# Minibinder mutations against a Bacillota transposase

The target was a transposase from Bacillota, possibly a single domain of it.

Target sequence: MAKYSPEFKLHVVNEYLQGTLGYRLLAKKYQMSSPSPIKDWVRQYDQNGKSGLEPKENQGYTGEFKLNVLNSMKAPGASYSQTAIHFGISETGTIANWNAILLKEGGRGII

Starting binder: SRLRRRRRARRRRSRLTPEDRAEIERMARRDLRAVRADPAFAGEDEEQMLREIAKDILDEMRLEYGVDDRSRVERLALRILRRLVRQ

This is the structural model for those sequences.
């Protein structure tokens, strides 16, 4: 499981960008042992917006797209390989990971 | 907000200018005020907090202004912070 939710990451990034506390003070405020994750999140957000704060296997795809892909897997005889080809996804492991997250956390984990 | 300021705009440099020193003082006043206003820091050791503020100021001076003299920036920031709490 991811240690920090995308929502928590976004909250901390917004506090950093809109306030005055630096990385070390923010880490202390949220009882984190190091400022390094916050530095990474700010960089990721600067580069890719909110989607940059999602797990890597989820980045670059909308929640709606992911759910459409997973819905197609409900058809009899569906395979990760054929689904990946159909939707233009370069790695079948990406879809398998989305399915695992859906089963464990529901749609919230996918989007 | 800080978003535009986060761009690295300058080569690293080792010397502090009067403008750098003024900026360090502004940051020290700003950050001390923010720590004092935030209940999350209530009860924290004062000297430890000043050292953390000084390190954050160092990071910002390096990131925003390319200043590479770590020890001088940190020592100056801490000296300013200690003066401010004694007032």

All structures and binding effects here came from computation rather than measurement.

## 1. Leu3Phe

Binder loop residue Leu3 rested against target Leu17. Leu3Phe was logged with predicted affinity maintained. The ring only grazed Leu17, so extra bulk appeared to add nothing, and Leu3 stayed.

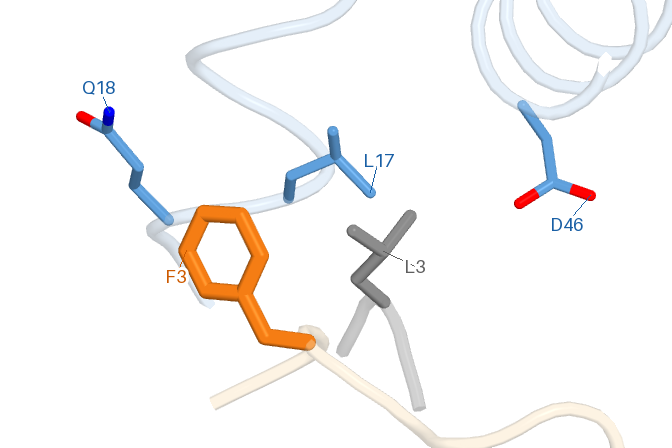
Leu3Phe near target Leu17, Gln18 and Asp46, with the old side chain gray, the new one orange and target residues blue. In every panel, a dashed line is a polar contact in that particular model; the text goes by what most predictions agree on, which may be fewer bonds.

## 2. Asp56Trp

Asp56, in the binder's second helix, lay against target Gly22 and Arg24 and hydrogen-bonded to the backbone of Arg24 and Leu25. In the modelled complex, Asp56Trp was a strongly affinity-reducing change and was dropped. No reliable binding arrangement emerged. A small carboxylate can accept hydrogen bonds from backbone amides, a role the bulky indole probably could not fill.

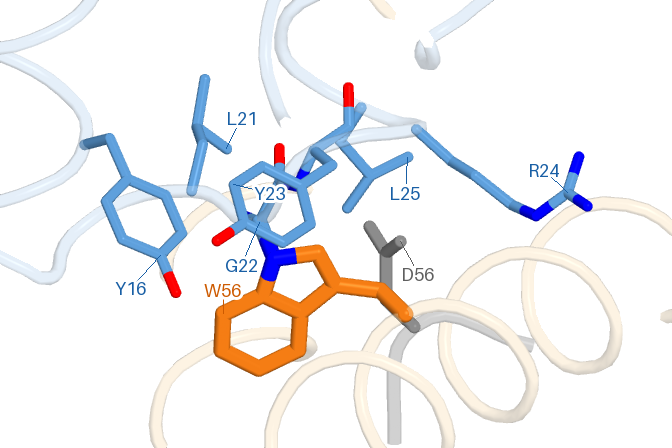
Asp56Trp beside target Gly22, Tyr23, Arg24 and Leu25.

## 3. Arg6Ile, Asp31Ala and Ala34Val

Binder loop residue Arg6 hydrogen-bonded to target Tyr16 and Tyr23. In the first helix, Asp31 brushed target Thr20, and Ala34 brushed Thr20 and Leu21. These mutations yielded a predicted binder about equivalent to the best design so far and were not kept. Ile6 traded hydrogen bonds for nonpolar contact with Tyr16, Ala31 lost touch, and Val34 remained peripheral. Gains elsewhere, including a salt bridge from Asp56 to target Arg24, may have offset the losses.

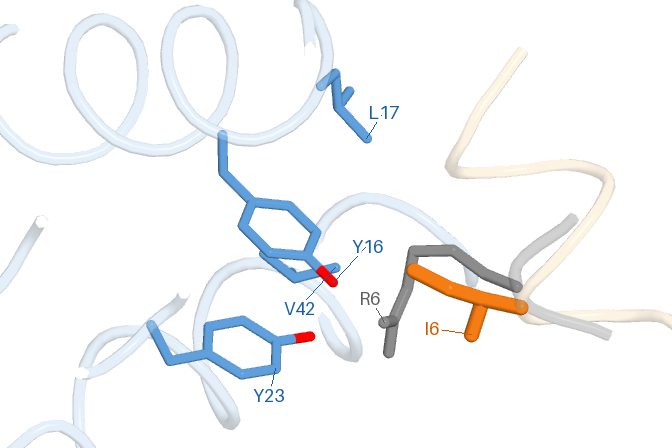
Arg6Ile with target Tyr16, Leu17, Tyr23 and Val42.

## 4. Arg6Ala, Phe41Trp and Asp56Ser

Alongside changes to the hydrogen-bonding Arg6 and Asp56, this step enlarged binder loop residue Phe41, which nestled against target Leu21, Leu25 and Lys29. The takeaway was that predicted binding deteriorated sharply, and the set was discarded. The binder could not be placed reliably. Losing the carboxylate or crowding the Phe41 site could each have contributed.

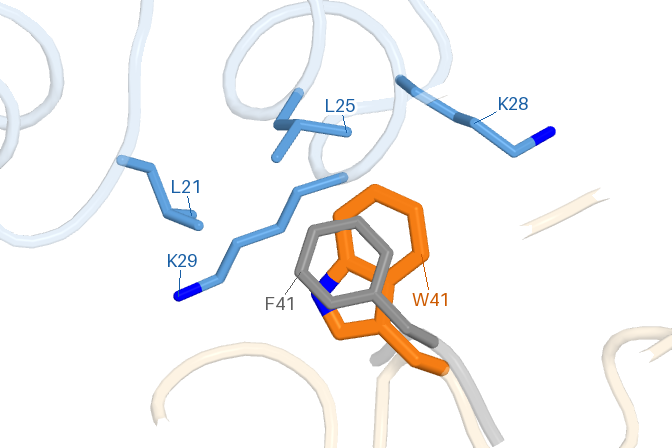
Phe41Trp with target Leu21, Leu25, Lys28 and Lys29.

## 5. Asp56Met

Binder Asp56, partner of the target backbone at Arg24 and Leu25, became methionine. The variant was flagged as probably far looser than the best design so far, and Asp56 stayed. Its predicted placement was uncertain. Since a flexible side chain also fared badly, the problem was likely missing polar chemistry as well as size.

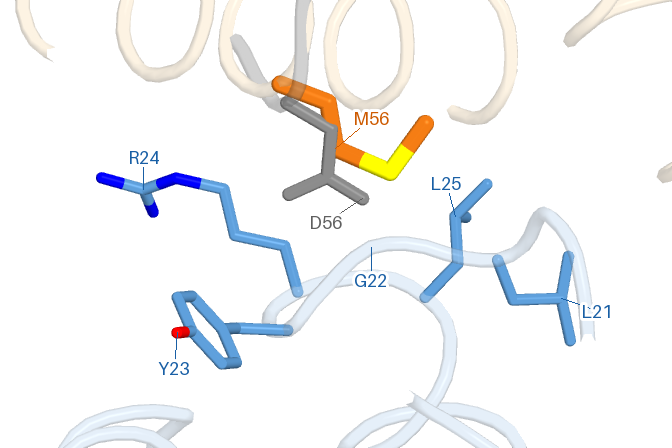
Asp56Met beside target Leu21 through Leu25.

## 6. Arg6Leu

This step changed only binder Arg6, which hydrogen-bonded to target Tyr16 and Tyr23. The entry for Arg6Leu showed essentially no predicted change, and it was not adopted. Leu6 made no lasting target contact, suggesting that those hydrogen bonds contributed little.

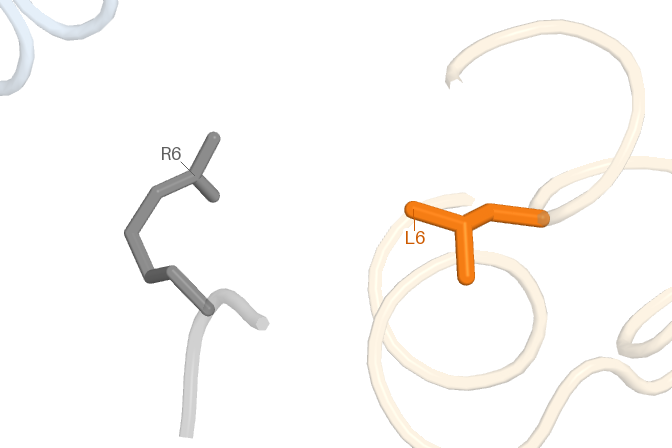
Arg6Leu with the old binder laid onto the new pose and no target residue close enough to draw.

## 7. Asp31Ala

Binder Asp31 only skimmed target Thr20. Asp31Ala was logged with predicted affinity improved, and it became the best design so far. Ala31 also just skimmed Thr20, so local contacts did not explain the gain. Elsewhere, binder Phe41 reached target Lys28, while Lys55 gained a backbone hydrogen bond and Asp56 a salt bridge to target Arg24. Binder Arg2 and Val35 lost contacts. The interface may have settled differently, although the same mutation brought no net gain with its companions in step 3.

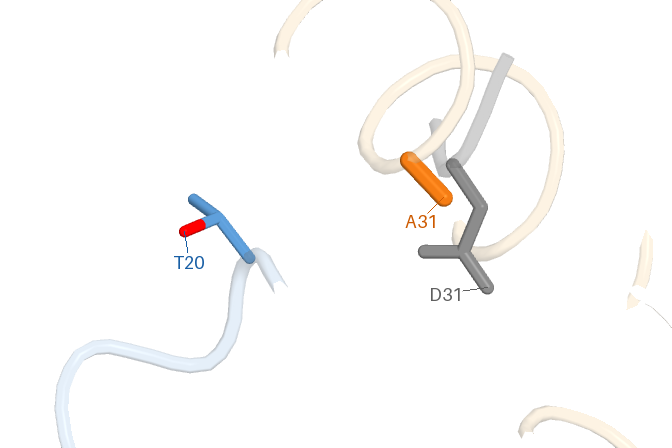
Asp31Ala beside target Thr20.

## 8. Arg30Leu, Lys55Asp and Leu63Val

Binder Arg30 now hydrogen-bonded to the backbone of target Gln18 and Gly19, Lys55 lay along Arg24 with a backbone hydrogen bond, and Leu63 grazed Tyr23. In the modelled complex, the combination reduced affinity and was dropped. Leu30 leaned on Thr20, Asp55 touched Arg24 without the hydrogen bond, and Val63 lost contact. Binder Glu60 also lost its bond to target Tyr16. The missing hydrogen bonds offered a plausible cause, but no mutation was isolated.

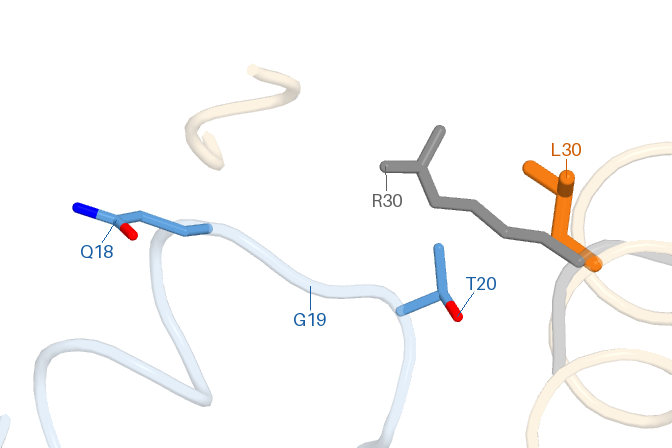
Arg30Leu with target Gln18, Gly19 and Thr20.

## 9. Val35Thr, Ala40Gly and Glu60Lys

Binder Val35 lightly touched target Leu21 and Leu25, Ala40 sat against Lys29, and Glu60 hydrogen-bonded to Tyr16. Together, the mutations yielded a much looser predicted binder and were rejected. Thr35 stayed marginal, Gly40 lost contact, and Lys60 bonded to the backbone of target Gly19 instead. The interactions gained in step 7 disappeared. Reversing a charge near target Arg24 may have hurt, though the other mutations could have too.

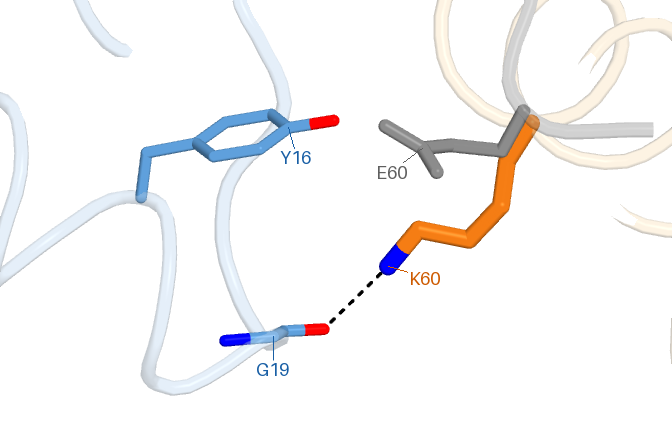
Glu60Lys with target Tyr16 and Gly19.

## 10. Arg15Gly, Ala42Gly and Glu44Trp

Of these binder loop residues, Arg15 and Ala42 had no persistent target contact, while Glu44 formed a salt bridge with target Lys28. Here the takeaway was that predicted binding improved, and all three were carried forward. Trp44 lay against target Leu25 and Lys28, and binder Glu52 took over the salt bridge, although Phe41, Met49 and Ile53 gave up some contacts. A broad ring plausibly suited the leucine and the lysine's hydrocarbon stem. The glycines touched nothing but may have altered the loops, so the credit could not be divided.

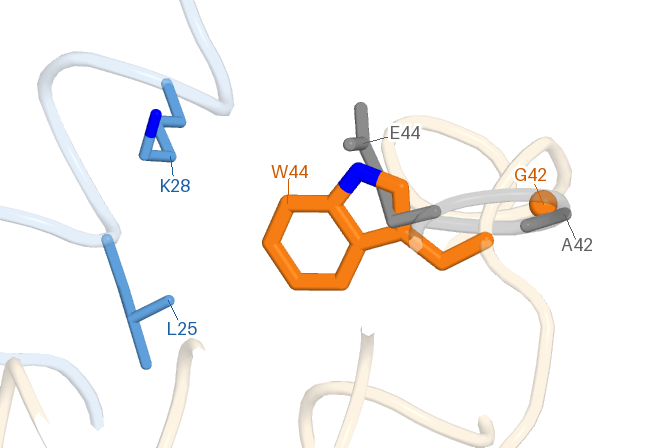
Glu44Trp and Ala42Gly with target Leu25 and Lys28.

## 11. Arg30Asp

Binder Arg30 hydrogen-bonded to the backbone of target Gln18. Arg30Asp was flagged as probably indistinguishable in affinity from the best design so far, and Arg30 stayed. Asp30 rested on target Thr20 instead. Tolerance of a charge reversal suggested that this arginine was not essential.

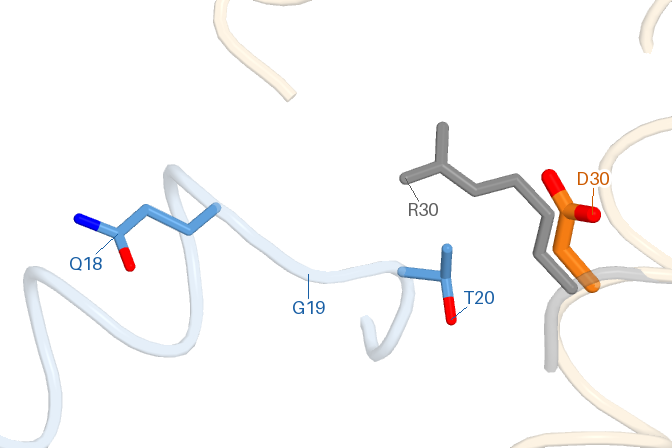
Arg30Asp with target Gln18, Gly19 and Thr20.

## 12. Ala34Val, Leu63Pro and Arg72Ala

Binder Ala34 grazed target Thr20 and Leu21, Leu63 lay against Tyr23, and Arg72 in the third helix had no regular partner. The entry showed about the same predicted binding, and the set was not kept. Val34 met Thr20 and Leu21 more fully, while Pro63 and Ala72 made no contact and binder Arg6 lost its bond to target Tyr16. Small gains and losses may have cancelled.

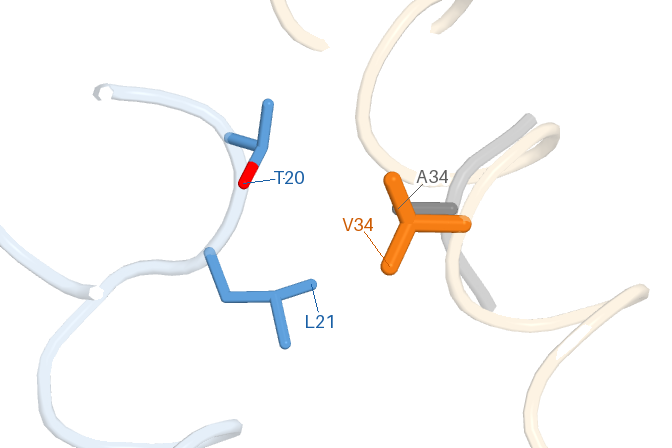
Ala34Val with target Thr20 and Leu21.

## 13. Arg6Lys, Asp56Glu and Glu60Asp

Binder Arg6 and Glu60 both hydrogen-bonded to target Tyr16, with Glu60 also touching Gly22 and bonding to the Tyr23 backbone. Asp56 bonded to the backbone of target Gly22, Arg24 and Leu25. These charge-preserving mutations were logged with predicted affinity worsened and were dropped. Glu56 retained the backbone bonds but fitted less closely against Arg24. Lys6 lost contact, and the shorter Asp60 only brushed Gly22. Reach therefore seemed to matter as well as charge, perhaps most at position 60.

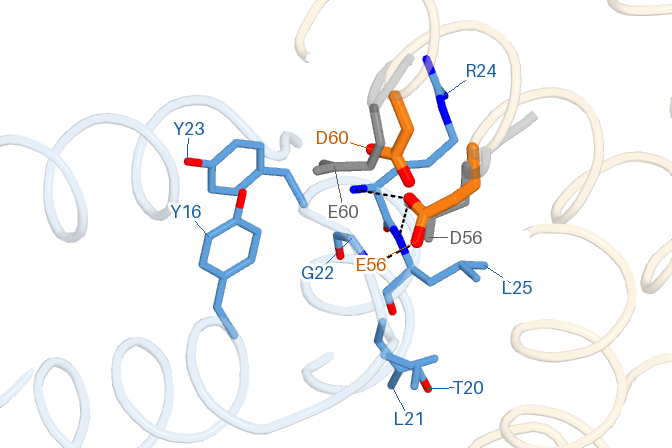
Asp56Glu and Glu60Asp with target Tyr16 and Thr20 through Leu25.

## 14. Asp56Met

Methionine again replaced binder Asp56, now bonded to the backbone of target Gly22, Arg24 and Leu25. In the modelled complex, this greatly reduced affinity, and Asp56 was retained. Met56 touched Gly22 and Leu25 but formed no backbone hydrogen bonds, and binder Glu60 lost its hold on target Tyr16. Nonpolar contact apparently could not replace the polar anchor.

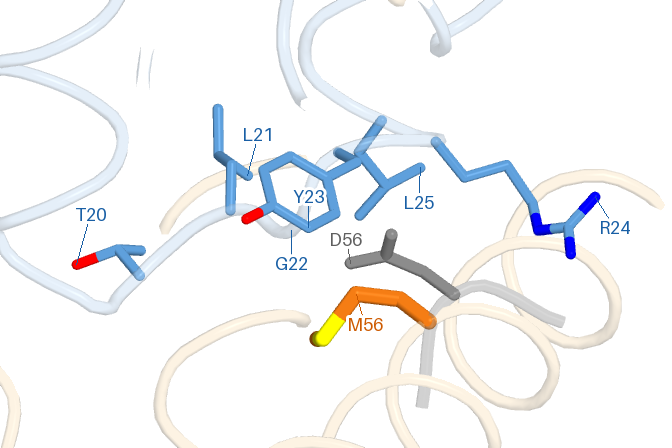
Asp56Met beside target Thr20 through Leu25.

## 15. Leu3Lys, Phe41Asn and Glu64Asn

Binder Leu3 rested on target Leu17 and Asp46, Phe41 covered Leu21, Leu25 and Lys29, and Glu64 skimmed Tyr16. The mutations yielded a far looser predicted binder and were discarded. No dependable complex emerged. Placing polar side chains against the target's leucines was a likely cause, although the individual effects were not separated.

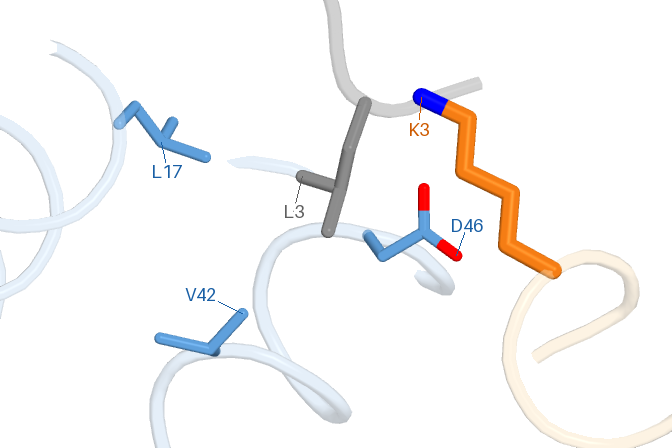
Leu3Lys, with the variant laid onto the earlier design's pose, near target Leu17, Val42 and Asp46.

## 16. Ala34Val

Binder Ala34, at the fringe of target Thr20 and Leu21, was mutated alone. The takeaway was that predicted binding held steady, so Ala34 stayed. Val34 fitted against both residues and binder Glu64 bonded to target Tyr16, but binder Arg6, Arg30 and Asp38 lost interactions, possibly cancelling the benefit.

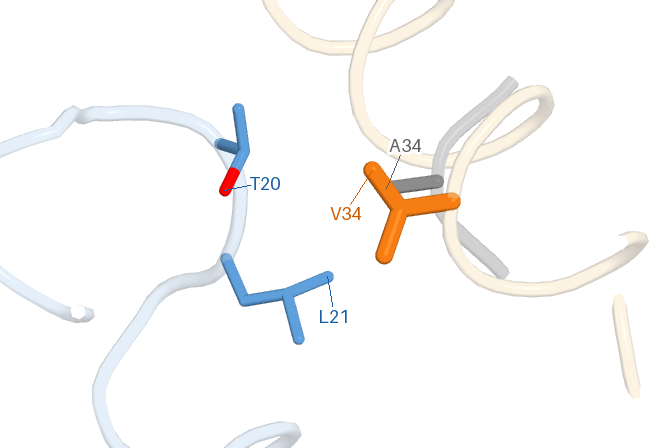
Ala34Val beside target Thr20 and Leu21.

## What the predictions favor

The best design overall came from step 10 and carried Arg15Gly, Asp31Ala, Ala42Gly and Glu44Trp. It was predicted to bind far better than the start, with a confidently modelled interface.

Final binder: SRLRRRRRARRRRSGLTPEDRAEIERMARRALRAVRADPAFGGWDEEQMLREIAKDILDEMRLEYGVDDRSRVERLALRILRRLVRQ

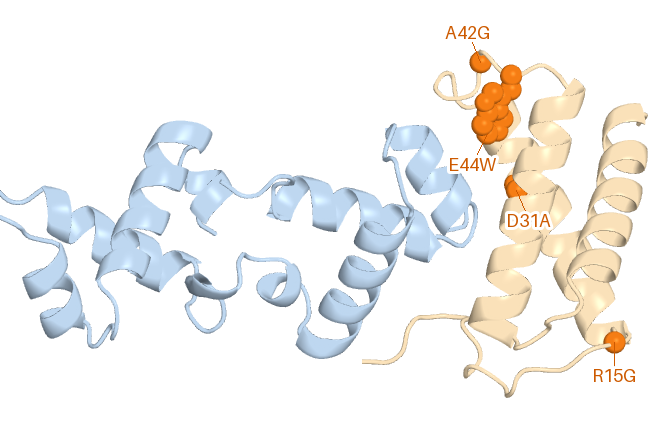
The final complex, with the target pale blue, the binder pale orange and side chains that differ from the start as orange spheres.

The predictions favored a compact carboxylate at binder position 56, facing the target backbone at Gly22, Arg24 and Leu25, and a longer one at position 60, reaching target Tyr16. They also favored aromatic Phe41 and Trp44 over the target's Leu21, Leu25, Lys28 and Lys29, with acidic binder Asp38 and Glu52 pairing with those lysines. Alanine was preferred to aspartate at binder position 31, while positions 3, 6, 30 and 34 tolerated some substitutions without benefit.

The clearest thing to avoid was a hydrophobic residue at binder position 56. On the weaker evidence of combined mutations, the predictions also disfavored shortening Glu60 or reversing its charge, and putting polar residues in place of Leu3 and Phe41.